The target is a tetratricopeptide repeat protein from Desulfovibrio: MASDGDDGRPAVAPGPSASRLPPELAARLEALEAAVRTTPDSAGDWAELGNLLFDAGRVRESIHAYERSLALAPGNADVLTDLGIMYREDKAPQKAVECFRKALAADPRHENALFNVGVVLYTDLGRRDEAVAAWRRLLGVNPHARAPDGRAVAEMVRRLEEPLRRQ

The starting binder is a nanobody: QVQLQESGGGLVQAGGSLRLSCAVSGISLSLFRVYWYRQAPGKQRELVAIIYRFGYIFYADSAKGRFTISRDNTKNTVYLQMDNLKPEDTAVYYCNAANMDFSYWGQGTQVTVSS

Co-folded model of the target and the binder:
């Protein structure tokens, strides 16, 4: 059963490319952890810590660090976007959408936020029309936008909006 | 489909400068972090620099103070400005665009630094 044992179930991790940091980044991560314990008032330090934790695959710790950064400096669209990605990884897709929408309020042309809010709306929440609307906004910013797997966003939108094929 | 194309390598005397470019097609670079790696003959590939989507930058010790990574999302391109080059910087330089799910590599560009 895919859902049995919620309390004790093994974590399903993404591929191994995100699980190991270069030694210099691992040392920087440790230094930032110490710095925020001693001097917790730097939004920049919290954001950098969040970035390194993101790359290390330490999802919940990354969320905490980004939230501390945003409490000190609200409205950073890049931090909000990466927080939204981490909420999605933590199986909180509605919180992810909230973060992306805040990012877009701060920067309406933020391509990463537009792409990712569409992904979460479509894939995780089944809100197809809203996902298409987000990707149409992305195409207004960048008509050549492509998904990470190389699919053209324009083609993704076209297929989802066309109920029938034409000859 | 997805292509990363490095350019700007070449032969340069010690103390000189080169600017490498990584032109990306088939994906939107704004969705990825980008690494520069290098590999000298007979050695393991080593990290040179990283630029994240949001501007955080990391330099390996060998590059710090001499190399500058930058990103232009409107041109879908990442750059590596290499100053005060040393013979030890001689290598093939590769760019890598990655996120949690995908990793794409270029073919590399040769940098040769003569004494």
């Amino acid at each position: 059963m895919a859902s049995d044992g919620d309390d004790g179930r093994p974590a399903v991790a993404p591929g191994p490319s995100a699980s190991r940091l270069p030694p210099e980044l691992a040392a920087r991560l440790e230094a930032l952890e110490a710095a925020v314990r001693t001097t917790p008032d730097s939004a920049g330090d919290w954001a950098e810590l969040g970035n390194l934790l993101f790359d290390a695959g330490r999802v919940r710790e990354s969320i905490h660090a980004y939230e501390r950064s945003l409490a000190l400096a609200p409205g950073n669209a890049d931090v909000l976007t990466d927080l939204g990605i981490m909420y999605r990884e933590d199986k909180a897709p509605q919180k992810a959408v909230e973060c992306f929408r805040k990012a877009l309020a701060a920067d309406p042309r933020h391509e990463n936020a537009l792409f990712n809010v569409g992904v979460v709306l479509y894939t995780d929440l089944g809100r197809r029309d809203e996902a298409v609307a987000a990707w149409r906004r992305l195409l207004g910013v960048n008509p050549h936008a492509r998904a990470p797997d190389g699919r053209a966003v324009a083609e993704m939108v076209r297929r989802l909006e066309e109920p029938l094929r034409r000859q | 489909q997805v292509q990363l194309q490095e350019s700007g390598g070449g032969l340069v005397q010690a103390g000189g400068s080169l600017r490498l470019s990584c032109a990306v097609s088939g994906i939107s670079l704004s969705l990825f972090r980008v690494y520069w790696y290098r590999q000298a003959p007979g050695k393991q590939r080593e990290l040179v620099a990283i630029i994240y989507r949001f501007g955080y930058i990391f330099y390996a010790d060998s590059a710090k103070g001499r190399f500058t990574i930058s990103r232009d999302n409107t041109k879908n391109t990442v750059y590596l400005q290499m100053d005060n080059l040393k013979p030890e910087d001689t290598a093939v330089y590769y760019c890598n665009a990655a996120n949690m799910d995908f990793s794409y590599w270029g073919q590399g560009t040769q940098v040769t630094v003569s004494s």

The site spans several target helices and nearby loops. The binder's CDR2 faces the target's Leu25 and the acidic Glu48, Asp55 and Asp82, while CDR1 and CDR3 meet a loop around the target's Pro148. Numbering runs sequentially along each chain, without an antibody scheme.

All structures and changes in binding here are computed, not measured. Each mutant is built on, and compared with, the best design so far, called the reference.

## Arg33 to Tyr

Here Arg33 to Tyr lowers predicted binding sharply. In the reference, this CDR1 arginine lies against the target's Asp55 and forms a salt bridge with it. Tyrosine has no positive charge to offer the carboxylate, which may explain the loss, though the mutant gives no reliable pose to inspect.

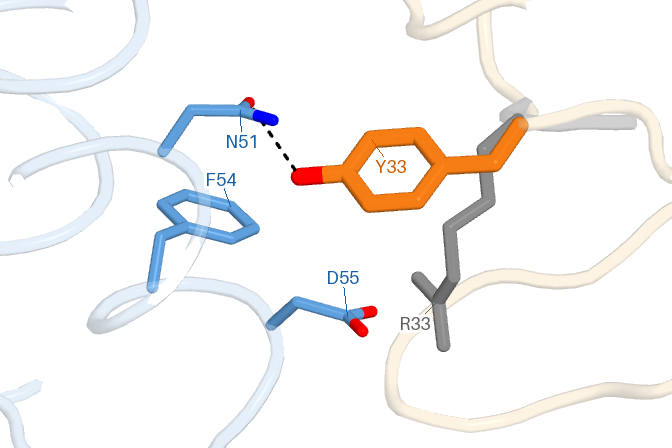
Arg33 to Tyr, with the old side chain in gray, the new one in orange, and the target's Asn51, Phe54 and Asp55 in blue. These views use one predicted model apiece and draw its polar contacts as dashes; the text goes by what most predictions agree on, which may be fewer bonds.

## Leu31 to Ile, Phe102 to Asp

With Leu31 to Ile and Phe102 to Asp, predicted binding deteriorates greatly. Both original residues touch the target's Pro148, with Leu31 also reaching Asn112 and Phe102 reaching Asp149. An aspartate beside Asp149 could be repelled, but the pose is uncertain and either mutation could be responsible.

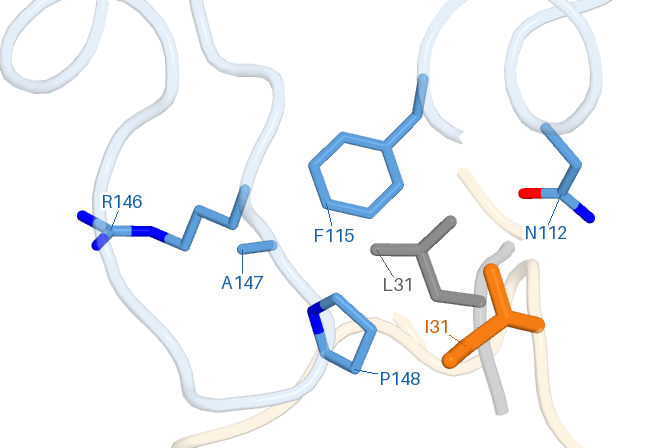
Leu31 to Ile, with the target's Asn112, Phe115 and Pro148.

## Phe32 to Ile, Phe54 to Asn

The binder with Phe32 to Ile and Phe54 to Asn is a weaker predicted hit than the reference. Ile32 loses the ring's contact with the target's Pro148. Asn54 still touches Asp78 and hydrogen-bonds to Asp82, but no longer reaches Asn51. The binder shifts, and its Ser28 and Tyr52 lose hydrogen bonds. One new polar contact apparently cannot repay these losses.

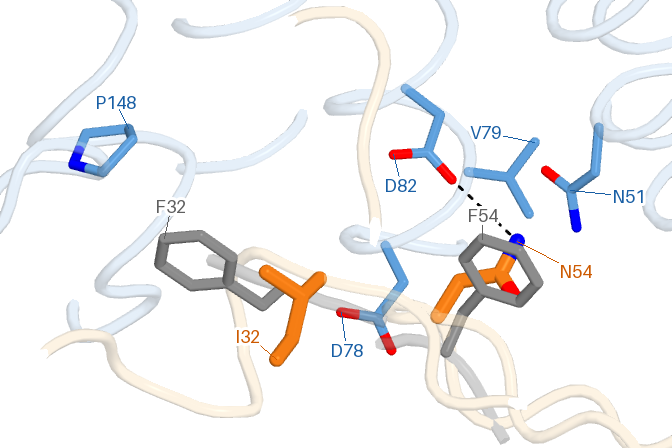
Phe54 to Asn and Phe32 to Ile, with the target's Asn51, Asp78, Asp82 and Pro148.

## Phe102 to Tyr, Tyr104 to Val

After Phe102 to Tyr and Tyr104 to Val, modelled binding moves far downward. Tyr102 keeps an aromatic ring, whereas Val104 has no hydroxyl to continue Tyr104's hydrogen bond to the backbone of the target's Pro148. That makes valine the likelier cause, but with paired mutations and no dependable pose, this remains an inference.

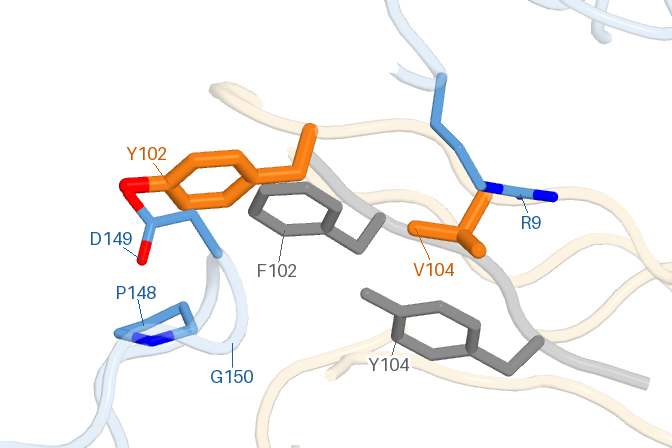
Phe102 to Tyr and Tyr104 to Val, with the target's Pro148, Asp149 and Gly150.

## Ile50 to Leu

After Ile50 to Leu, the binder is expected to show a large gain in affinity. This CDR2 position rests against the target's Leu25 before and after, so the contacts do not explain the gain. Leucine branches farther from the backbone and may fit this hydrophobic spot more comfortably. The mutant becomes the reference.

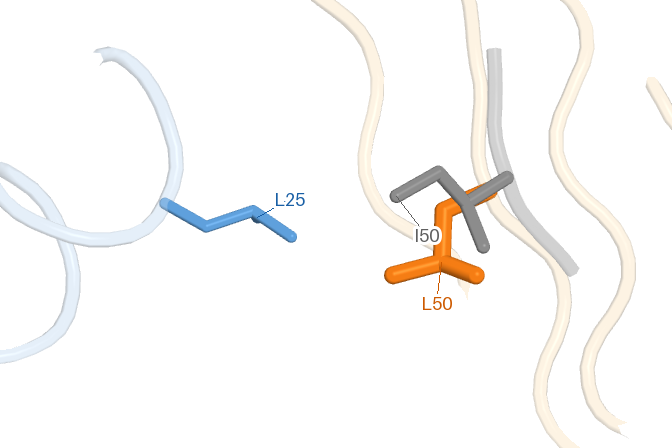
Ile50 to Leu, with the target's Leu25.

## Tyr52 to Val, Phe58 to Tyr

Here Tyr52 to Val and Phe58 to Tyr lower predicted binding steeply, leaving no trustworthy pose. In the reference, Tyr52 touches the target's Asn51 and hydrogen-bonds to Asp55, while Phe58 covers Glu24, Leu25 and Arg28. Valine cannot make that hydrogen bond, and the added hydroxyl at 58 might crowd its neighbours, but their effects cannot be separated.

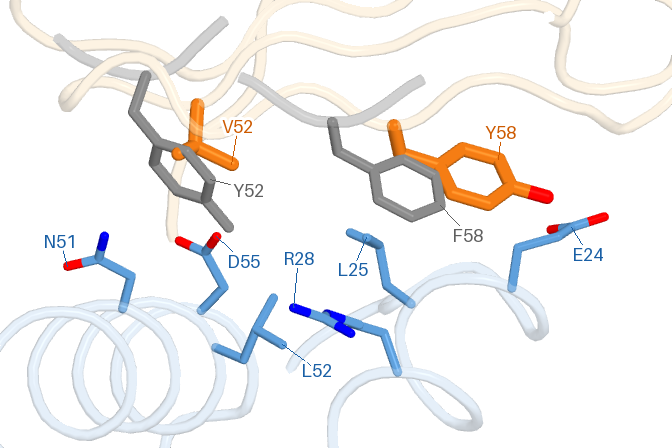
Phe58 to Tyr and Tyr52 to Val, with the target's Glu24, Leu25, Arg28, Asn51 and Asp55.

## Arg33 to His, Leu50 to Trp

With Arg33 to His and Leu50 to Trp, computed binding deteriorates markedly. His33 makes a hydrogen bond to the target's Asp55 in place of the salt bridge. Trp50 touches Leu52 as well as Leu25, and the binder's Tyr52 switches its hydrogen bond from Asp55 to Asp82. Lost charge, excess bulk or both may be at work.

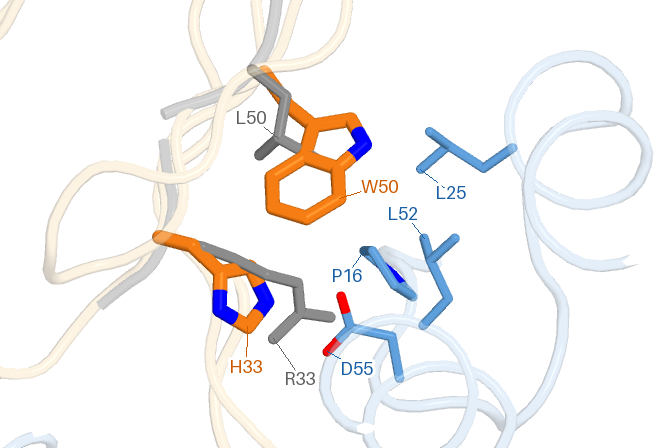
Leu50 to Trp and Arg33 to His, with the target's Leu25, Leu52 and Asp55.

## Asn99 to Thr, Phe102 to Tyr

The binder with Asn99 to Thr and Phe102 to Tyr is a stronger predicted hit. Asn99 only grazes the target's Pro148, whereas threonine, with its methyl group, settles against it. Tyr102 keeps the contacts with Pro148 and Asp149, and the binder's Ser30 gains a hydrogen bond to Glu111.

Neither mutation can take sole credit, but tyrosine is evidently tolerated at 102, adding to the earlier suspicion of Val104. Both mutations enter the reference.

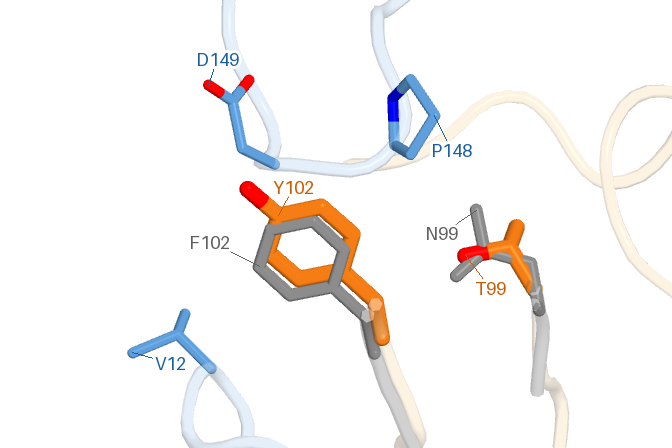
Phe102 to Tyr and Asn99 to Thr, with the target's Pro148 and Asp149.

## Ser28 to Leu

After Ser28 to Leu, modelled binding moves downward. Serine hydrogen-bonds to the backbone of the target's Arg146, while leucine only leans on Ala145 and Arg146. The binder's Ile27 and Thr99 also leave Pro148, and Ser30 loses its bond to Glu111. The small polar residue seems to help seat CDR1.

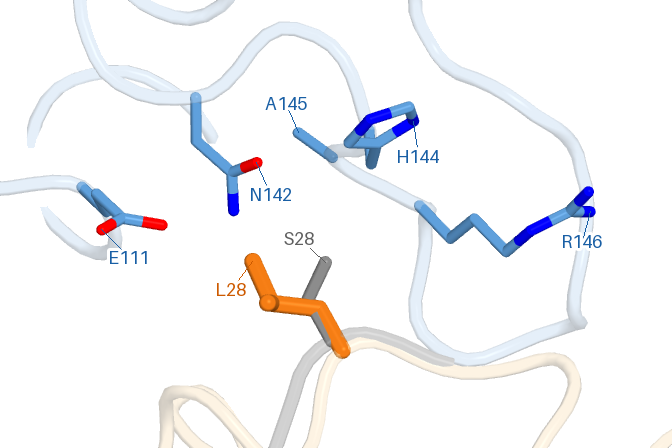
Ser28 to Leu, with the target's Glu111, Ala145 and Arg146.

## Leu50 to Phe

After Leu50 to Phe, the binder is expected to lose affinity. The ring still meets the target's Leu25, but the pose moves and the binder's Tyr52 trades Asp55 for Asp82, as in the Trp50 mutant. Aromatics may be too bulky here, and since isoleucine also trails leucine, shape probably matters as well as size.

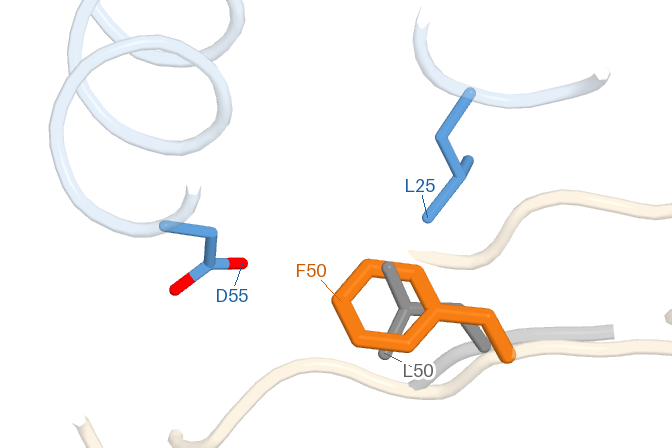
Leu50 to Phe, with the target's Leu25 and Asp55.

## Arg53 to Asn

Here Arg53 to Asn raises predicted binding. This CDR2 residue gives up a salt bridge to the target's Asp82 and now just brushes Asn112. However, the binder's Arg33 takes over Asp82, keeps Asp55 and gains contact with the target's Phe54. One well-placed arginine may serve these acids better than two neighbouring positive charges. Asn53 joins the reference.

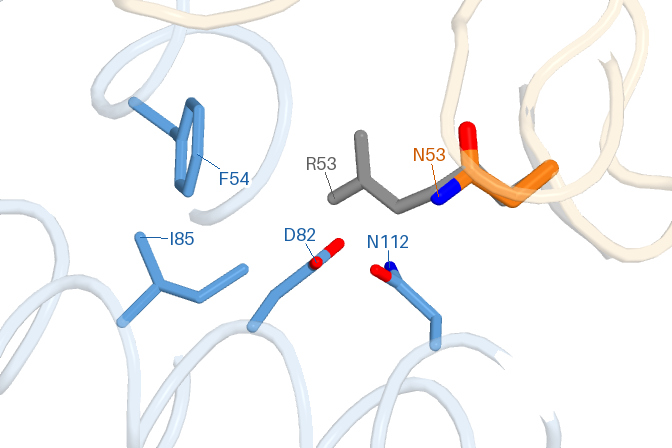
Arg53 to Asn, with the target's Phe54, Asp82 and Asn112.

## Arg33 to Tyr, Tyr56 to Phe

With Arg33 to Tyr and Tyr56 to Phe, predicted binding deteriorates. Tyr33 touches the target's Phe54 and hydrogen-bonds to Asp82, but the salt bridges are gone. The binder's Tyr35 replaces Tyr52 in bonding to Asp55. Phe56 lies against Gly44, Ala47 and Glu48 but lacks the hydroxyl that bonded to Glu48. Both mutations plausibly weaken the hold on the target's acids.

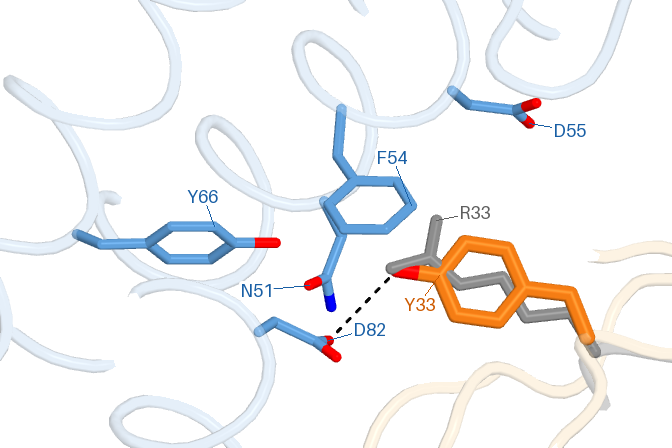
Arg33 to Tyr, with the target's Phe54, Asp55 and Asp82.

## Leu31 to Ile, Phe32 to Tyr

The binder with Leu31 to Ile and Phe32 to Tyr is a much weaker predicted hit. Ile31 keeps the target's Asn112 and Pro148 but loses Phe115 and Ala147. Tyr32 adds a hydrogen bond to the Pro148 backbone, yet the pose changes and the binder's Ile27 and Thr99 slip off that proline. Both Ile31 mutants fare badly, although neither isolates it.

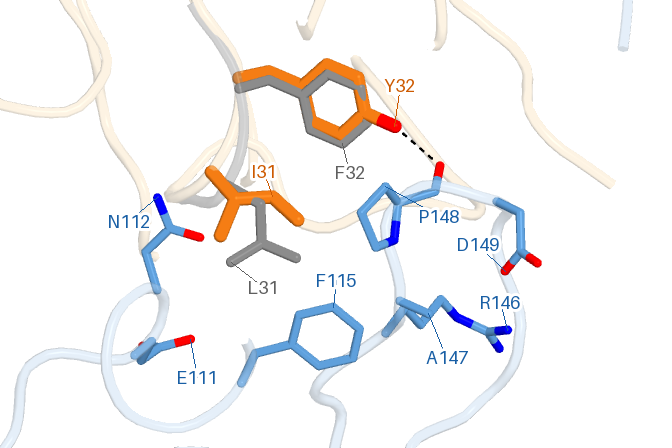
Leu31 to Ile and Phe32 to Tyr, with the target's Asn112, Phe115, Ala147 and Pro148.

## Arg33 to Gly

After Arg33 to Gly, modelled binding moves downward. With no side chain, the position loses the target's Phe54, Asp55 and Asp82, and the binder's Thr99 also leaves Pro148. Together with the tyrosine and histidine mutants, this suggests a need for both reach and positive charge.

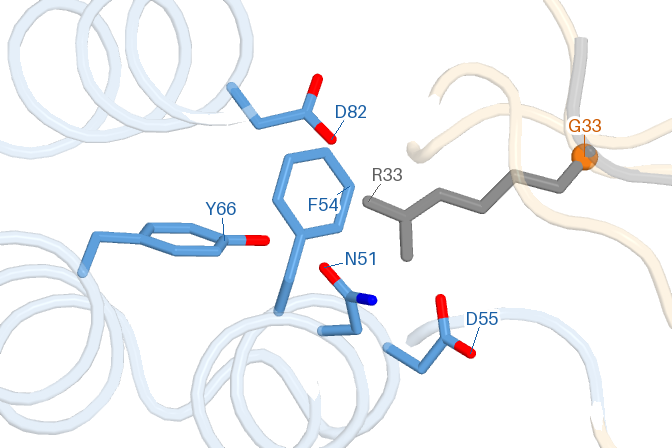
Arg33 to Gly, with the target's Phe54, Asp55 and Asp82.

## Ser28 to Ile

After Ser28 to Ile, the binder is expected to show a large loss in affinity. Like leucine, isoleucine touches the target's Ala145 and Arg146 without the backbone hydrogen bond. The binder's Ser30 again loses Glu111, and Leu31 pulls away from Phe115 and Ala147. Hydrophobic bulk here appears to unsettle the rest of CDR1.

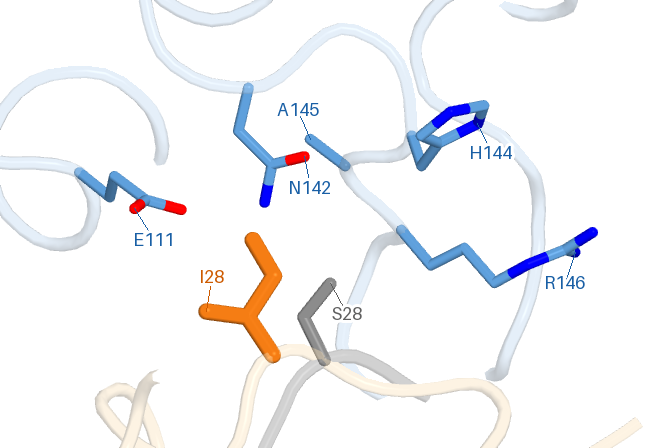
Ser28 to Ile, with the target's Glu111, Ala145 and Arg146.

## What the target wants

The best design carries Ile50 to Leu, Arg53 to Asn, Asn99 to Thr and Phe102 to Tyr. It has a confidently modelled interface and is predicted to bind far better than the start.

Its sequence is: QVQLQESGGGLVQAGGSLRLSCAVSGISLSLFRVYWYRQAPGKQRELVALIYNFGYIFYADSAKGRFTISRDNTKNTVYLQMDNLKPEDTAVYYCNAATMDYSYWGQGTQVTVSS

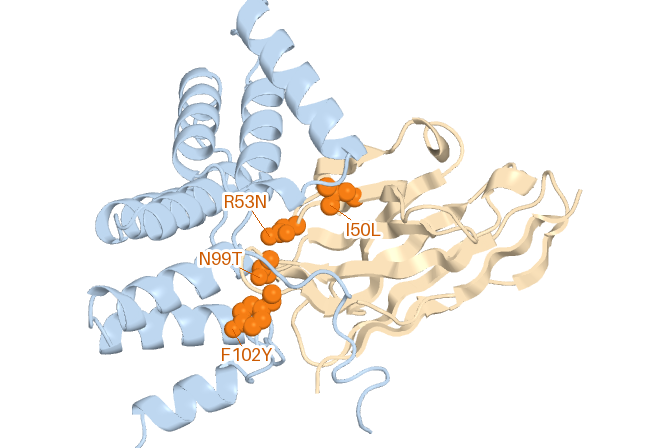
The final complex, with the target in pale blue, the binder in pale orange, and side chains that differ from the start as orange spheres.

Against the target's acids, the predictions favor Arg33 bridging Asp55 and Asp82, with neutral asparagine preferred to a second arginine at binder position 53. Tyr52 and Tyr56 supply hydroxyls to Asp55 and Glu48. Against the target's Leu25, leucine is preferred at 50, with Phe58 alongside.

Around the target's Pro148, the predictions favor close packing by Leu31, Phe32, Thr99 and Tyr102, with Ser28 and Tyr104 hydrogen-bonding to the loop's backbone. Apart from positions 28, 33, 50 and 53, these preferences rest on paired mutations and are less certain.

The changes to avoid are removing the charge at 33, putting an aromatic ring at 50 and placing bulky hydrophobic residues at 28. A new contact is a poor bargain in these models when it displaces the contacts around it.